Scientist: Which surface does this minibinder cover on its target, an EthD domain-containing protein from Actinomycetes?

The target sequence is MHDLYVLYNQPQDRESFDRHYTSKHIPLVRQLPLLQDFTWGKVAADAPDAHYLVARLTYASKADADNSLASVAGRASVQDLENFAQAGATVLNVPRERQE

The starting binder is SRLSDREADRIAAELAGIVREEFPEELKQGKFDPNAGAGGKFWYSPADFLIFFLRVMLSDLSPEDRQAVLDRIADRLSDVLSPEDLAAIRRIQ

Predicted structure:
């Protein structure tokens, strides 16, 4: 299992962020090839340097994540960030450890 | 722990293959910025996206292992990229 985490910084306009994320960005992410699971949530902490929203994209393998991000749909998803995530975001590449 | 040569070769072959298949126009044009996508900004040209893609997908490696893979990727793309563009690939942070 391999995860991509997207950590969004605090936007200047939270309502605009939420509207675009829900109505435009989420539909783009759902078109990603090889995506097994997609979950997101707002960060509970209200600190000025806290992230605003965290998303997790789950793939079966690193290779699947590589191919998904490099795809046309992957490029479209990242290009859409300029429309709502102007405050920035960090993408983390996480090989998942599993409890055996 | 450090990647073996075999592991570094495998990762580089896989990523270079994706780069050739998915980024053919970017390889022709070159002019890569090795800092594209650094600092959490996501406004990209197509060439900047290639650099961002490599940075993200190698970010789980130690700096030494990342450099070893980047050098192998550059070598595998030496038939399609200028020396300046190969140097930019090797300098991705």
């Amino acid at each position: 299992m391999h995860d991509l985490y997207v950590l969004y910084n605090q936007p200047q306009d939270r309502e605009s962020f939420d509207r675009h994320y829900t109505s435009k960005h989420i539909p783009l992410v759902r078109q990603l090839p090889l995506l097994q699971d997609f979950t997101w949530g707002k960060v509970a902490a209200d600190a000025p340097d806290a992230h605003y929203l965290v998303a997790r994209l789950t793939y079966a393998s690193k290779a699947d994540a590589d191919n998904s991000l490099a795809s046309v749909a992957g490029r479209a998803s990242v290009q859409d960030l300029e429309n709502f995530a102007q405050a920035g975001a960090t993408v983390l590449n996480v090989p998942r450890e599993r409890q055996e | 722990s450090r990647l073996s040569d075999r592991e570094a070769d495998r990762i580089a072959a896989e990523l270079a293959g994706i780069v050739r298949e998915e980024f053919p126009e970017e390889l022709k044009q070159g002019k890569f910025d090795p800092n594209a996508g650094a600092g959490g900004k996501f406004w990209y040209s197509p060439a900047d996206f290639l650099i961002f893609f490599l940075r993200v997908m190698l970010s789980d490696l130690s700096p030494e292992d990342r450099q070893a893979v980047l050098d192998r990727i550059a070598d595998r793309l030496s038939d399609v990229l200028s020396p300046e563009d190969l140097a930019a690939i090797r300098r991705i942070q």

Colleague: Mainly a helical face running from target Lys62 to Glu82, plus the neighboring strand around Val91. All structures and mutation effects here are computed predictions, not measurements. Each mutant is built from and compared with the incumbent, the best design so far.

Scientist: Binder Glu14 touches target Ala63 near Asp66, and binder Phe23 rests on target Ala70 and Arg75. Where does E14T+F23A stand against the start?

Colleague: Far behind in predicted binding, with no reliable pose. Losing the aromatic ring may be responsible, but neither mutation is isolated.

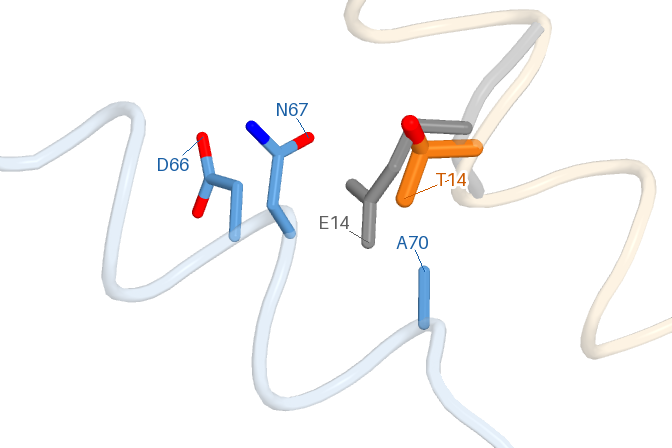
E14T with target Asp66, Asn67 and Ala70, old binder overlaid on the new pose; old side chains are gray, new ones orange and target residues blue. In every panel, a dashed line is a polar contact in that particular model; some don't hold up in repeat predictions, and the text doesn't count them.

Scientist: Binder Phe53 and Met57 both touch target Asp66 and Leu69. Could F53D+M57A boost binding?

Colleague: No, predicted binding falls sharply, and placement becomes uncertain. A carboxylate probably suits neither the target's acidic Asp66 nor its nonpolar Leu69.

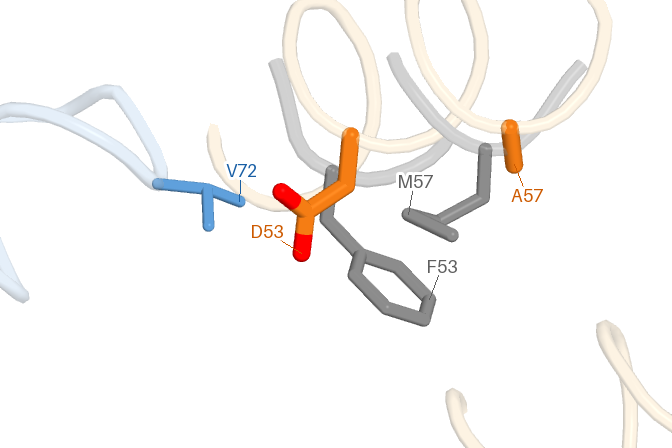
F53D+M57A with target Val72, old binder overlaid on the new pose.

Scientist: Binder Glu14 sits near target Asp66, and binder Trp43 lies against target Glu82. Would E14R+W43P hurt the grip?

Colleague: No, it is predicted to improve it, and becomes the incumbent. Arg14 forms a salt bridge with target Asp66, while Pro43 meets target Val78. Turning repulsion into attraction plausibly helps, despite target Lys62 nearby, though proline may contribute.

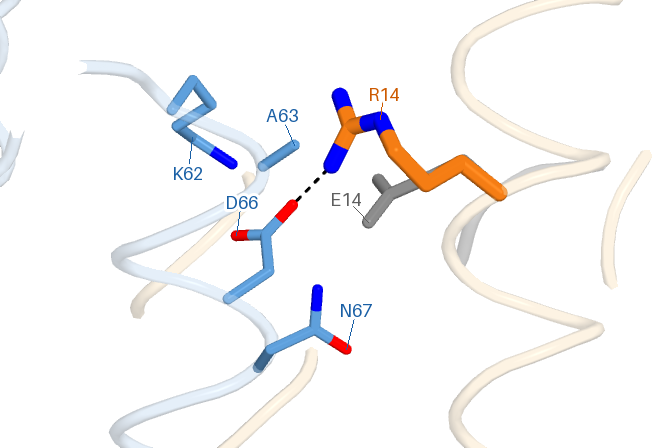
E14R with target Lys62, Ala63, Asp66 and Asn67.

Scientist: Binder Leu15 touches target Asp66, and binder Phe49 sits among target Leu69, Arg75 and Val78. Should L15R+F49A be avoided?

Colleague: Yes, modelled binding drops steeply, and no dependable pose emerges. Alanine probably leaves that largely nonpolar patch uncovered, though Arg15 could also interfere.

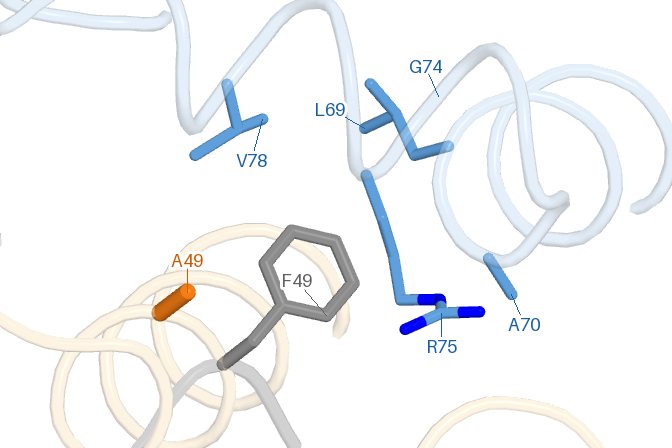
F49A with target Leu69, Arg75 and Val78.

Scientist: In the binder's loops, Pro43 touches target Val78 and Asp60 touches target Asn93. What does P43W+D60A do to binding strength?

Colleague: Predicted strength decreases greatly, and the pose changes. Trp43 meets target Gln86, and Ala60 makes a backbone hydrogen bond to target Lys62. Both loops may influence how the binder settles.

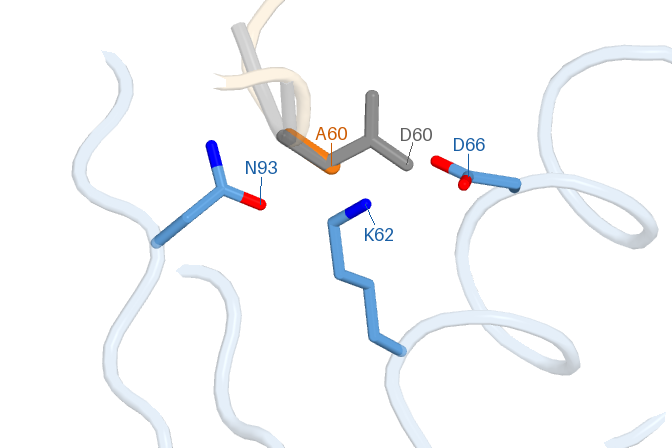
D60A with target Lys62, Asp66 and Asn93, old binder overlaid on the new pose.

Scientist: Binder Glu22 touches target Ala70 and makes a salt bridge and backbone hydrogen bond to Arg75. Binder Tyr44 grazes target Glu82. Does E22N+Y44K leave affinity intact?

Colleague: Predicted affinity actually increases, making this the incumbent. Asn22 keeps the packing and backbone bond without the salt bridge, Lys44 has no lasting partner, and binder Val56 leaves target Leu69. These contacts don't explain the gain.

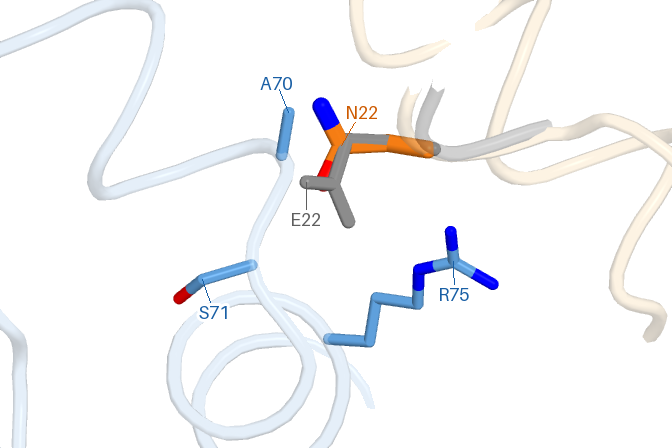
E22N with target Ala70, Ser71 and Arg75.

Scientist: Binder Phe23 covers target Ala70 and Arg75, and binder Asp60 meets target Asn93. Where does F23E+D60L stand?

Colleague: Far behind the incumbent in the predictions, without a trustworthy pose. Glutamate may replace the ring's packing poorly, and leucine may not suit a polar neighbor.

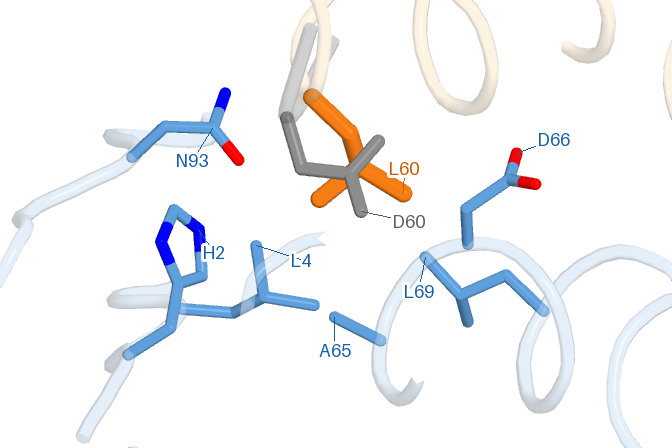
D60L with target Leu4, Leu69 and Asn93, old binder overlaid on the new pose.

Scientist: Binder Arg14 pairs with target Asp66, and binder Phe49 contacts target Leu69, Arg75 and Val78. Could R14V+F49Q strengthen binding?

Colleague: No, much weaker binding is expected, and the pose is unresolved. Removing the charge pair and making a hydrophobic contact polar could both be costly.

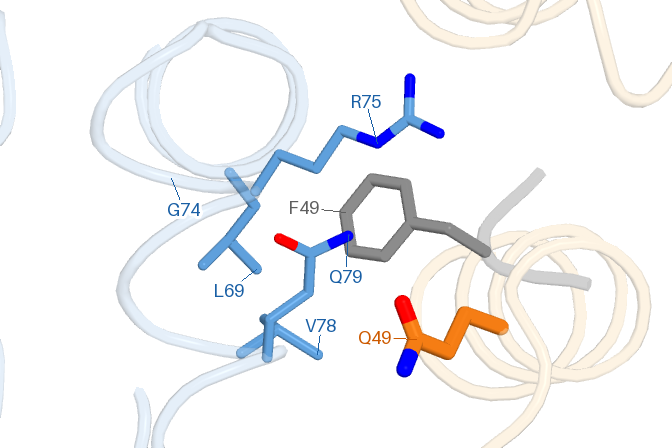
F49Q with target Leu69, Arg75 and Val78.

Scientist: Binder Phe52 leans on target Val78, and binder Ser59 hydrogen-bonds to target Asn93. Would F52L+S59R hurt the grip?

Colleague: Yes, the predicted grip weakens severely, with no convincing placement. Leucine may lack the ring's reach, while arginine may be too long to replace serine's bond.

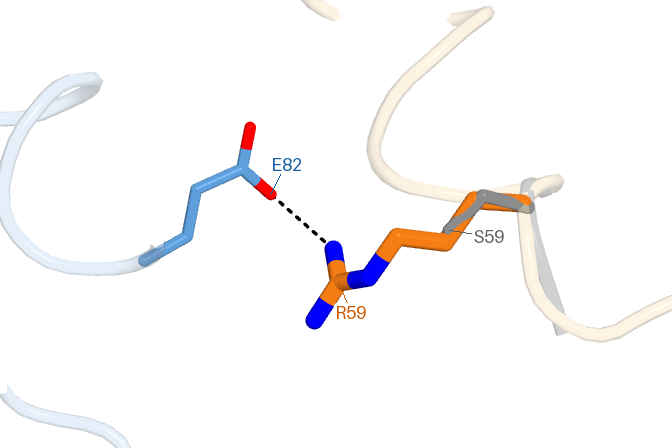
S59R with target Glu82, old binder overlaid on the new pose.

Scientist: Binder Met57 lies against target Lys62, Ala65, Asp66 and Leu69, while binder Leu86 has no stable target contact. Should M57A+L86A be avoided?

Colleague: No, it boosts predicted binding and becomes the incumbent. Ala57 keeps only a backbone hydrogen bond to target Lys62. Binder Val56 regains target Leu69, and binder Asp60 leaves target Asn93. The cause of the gain is unclear, but methionine looks dispensable, implicating F53D in the earlier F53D+M57A loss.

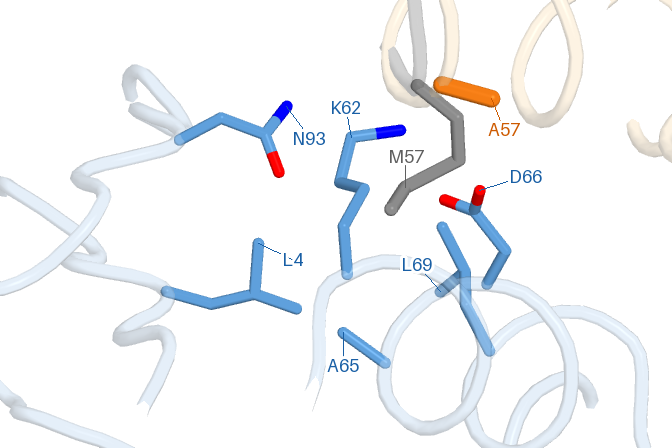
M57A with target Lys62, Ala65, Asp66 and Leu69.

Scientist: Binder Phe49 touches target Leu69, Arg75 and Val78, while binder Ile51 has no regular target partner. Does F49L+I51L leave affinity intact?

Colleague: Yes, predicted affinity is about the same, so the incumbent stays. Leu49 touches target Arg75, Val78 and Gln79, suggesting that a sizable nonpolar side chain suffices here.

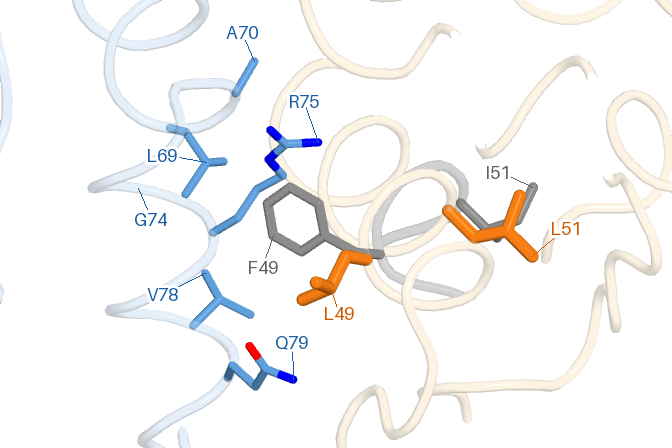
F49L+I51L with target Leu69, Arg75, Val78 and Gln79.

Scientist: Binder Arg14 bridges to target Asp66, and binder Phe53 covers target Asp66, Leu69 and Ala70. Where does R14D+F53I stand?

Colleague: Far behind in predicted binding. Asp14 makes no lasting contact, Ile53 loses target Asp66, and binder Asn22, Phe23 and Phe49 also shed contacts. Charge repulsion and poorer packing may together loosen the interface.

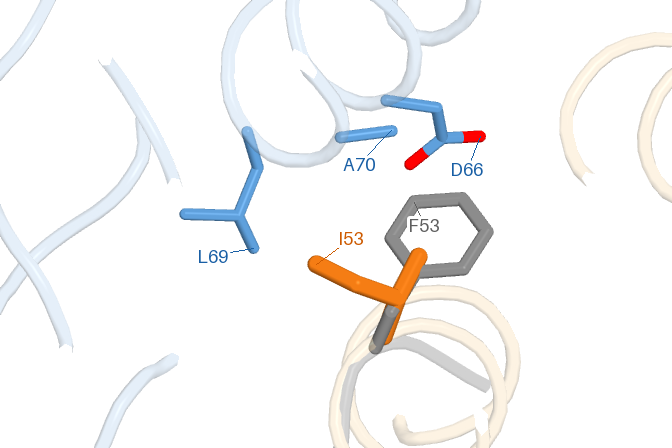
F53I with target Asp66, Leu69 and Ala70.

Scientist: Binder Asn22 contacts target Ala70 and Arg75, and binder Val56 contacts target Leu69, Val91 and Asn93. Could N22Q+V56I boost binding?

Colleague: No, predicted binding stays level, and the incumbent remains. Both positions keep their packing and backbone hydrogen bonds, so slightly larger side chains apparently fit without adding much.

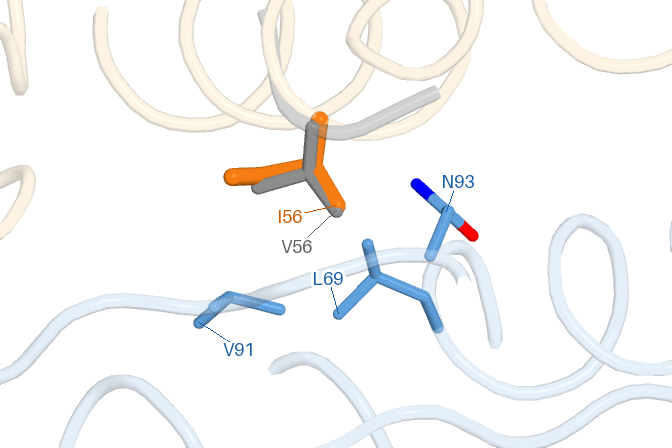
V56I with target Leu69, Val91 and Asn93.

Scientist: Binder Phe42 lies across target Leu81, Ala85, Gly88 and Ala89, and binder Phe53 across target Asp66, Leu69 and Ala70. Would F42E+F53H hurt the grip?

Colleague: Yes, it is predicted to weaken it greatly, leaving no credible pose. Both mutations bring polar groups to mostly nonpolar patches, where shedding water probably goes unrewarded.

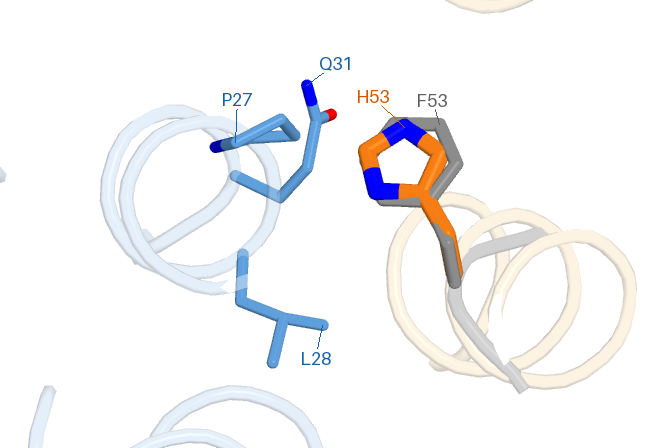
F53H with target Pro27, Leu28 and Gln31, old binder overlaid on the new pose.

Scientist: Binder Asn22 touches target Ala70 and bonds to Arg75, while binder Lys31 has no consistent target contact. Should N22G+K31S be avoided?

Colleague: Not necessarily; it is predicted to be neutral, and the incumbent stays. Ser31 finds no target partner either. Gly22 loses the packing but keeps the backbone bond, which may matter more than the side chain.

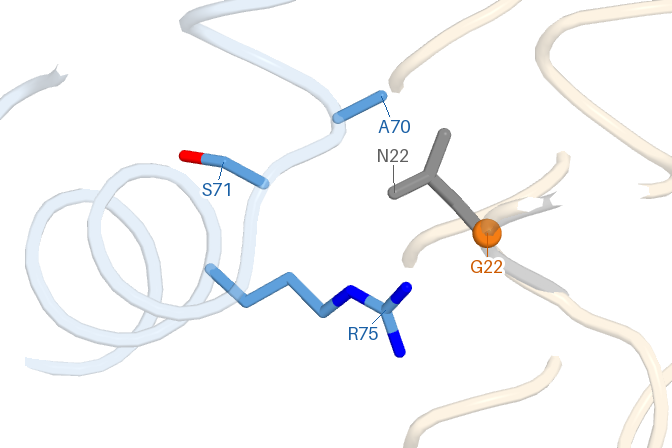
N22G with target Ala70, Ser71 and Arg75.

Scientist: Binder Phe53 rests on target Asp66, Leu69 and Ala70, and binder Ala57 bonds to target Lys62. What is the impact of F53Y+A57L?

Colleague: Computed binding strength decreases sharply. Tyr53 hydrogen-bonds to the backbone of target Asp66, a residue Leu57 also touches, but binder Leu15, Ile18 and Phe23 lose contacts. The added bulk may lift the binder's first helix away.

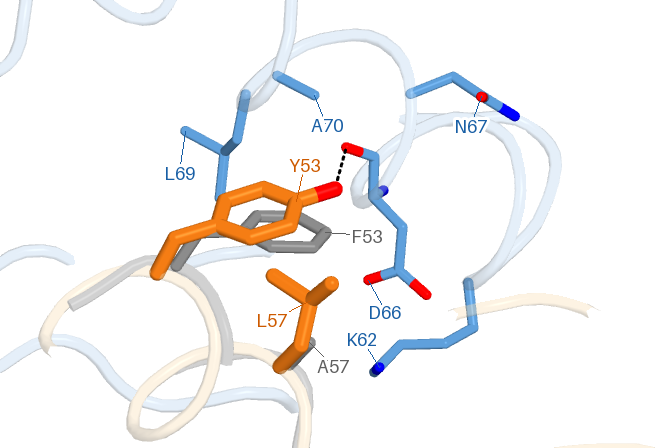
F53Y+A57L with target Lys62, Asp66, Leu69 and Ala70.

Scientist: Binder Phe23 touches target Ala70 and Arg75, and binder Gly40 bonds backbone to backbone with target Ala89. Does F23V+G40W leave affinity intact?

Colleague: No, predicted affinity drops. Val23 loses its hold on the target. Trp40 meets target Leu81, Gly88 and Ala89 but lacks the backbone bond, and apparently displaces binder Phe42 from part of that patch. Either mutation could be responsible.

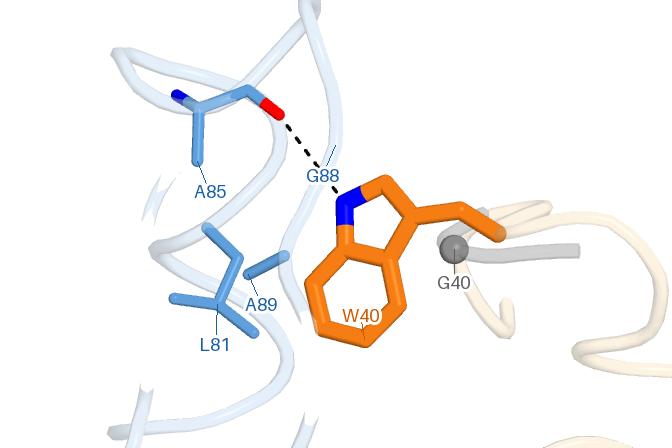
G40W with target Leu81, Ala85, Gly88 and Ala89.

Scientist: Which design ranks best overall?

Colleague: The one carrying E14R+E22N+W43P+Y44K+M57A+L86A, predicted to bind far better than the start, with a confidently modelled interface.

Its sequence is SRLSDREADRIAARLAGIVRENFPEELKQGKFDPNAGAGGKFPKSPADFLIFFLRVALSDLSPEDRQAVLDRIADRLSDVLSPEDAAAIRRIQ

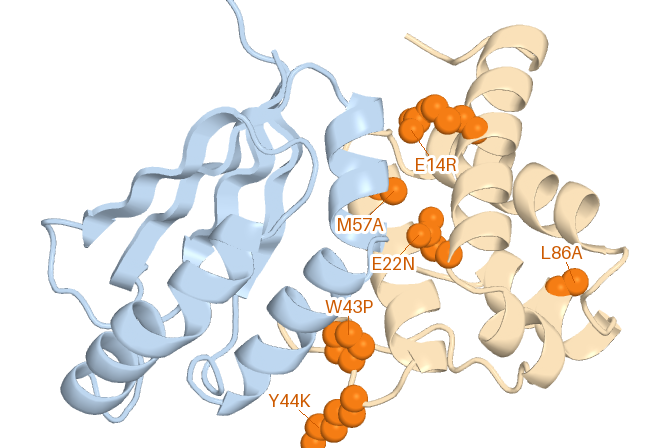
The final complex, with the target pale blue, the binder pale orange and side chains that differ from the start as orange spheres.

Scientist: What does this target want from a binder?

Colleague: The predictions favor a hydrophobic core, though paired mutations leave individual roles inferred. Binder Phe53 suits target Leu69 and Ala70, and every mutant replacing it fares far worse. Binder position 49 takes phenylalanine or leucine against target Val78, alongside binder Phe52, and position 56 takes valine or isoleucine. The binder's Phe23 and Phe42 cover the flanking patches.

At the rim, they favor binder Arg14 opposite target Asp66, binder Pro43 against target Val78, and binder Ser59 beside target Asn93. Binder positions 22, 40 and 57 supply backbone hydrogen bonds, with a neutral residue at 22 and small ones at 40 and 57. They disfavor acids near target Asp66, polar or tiny replacements for the contacting phenylalanines, and added bulk that costs neighboring residues their contacts.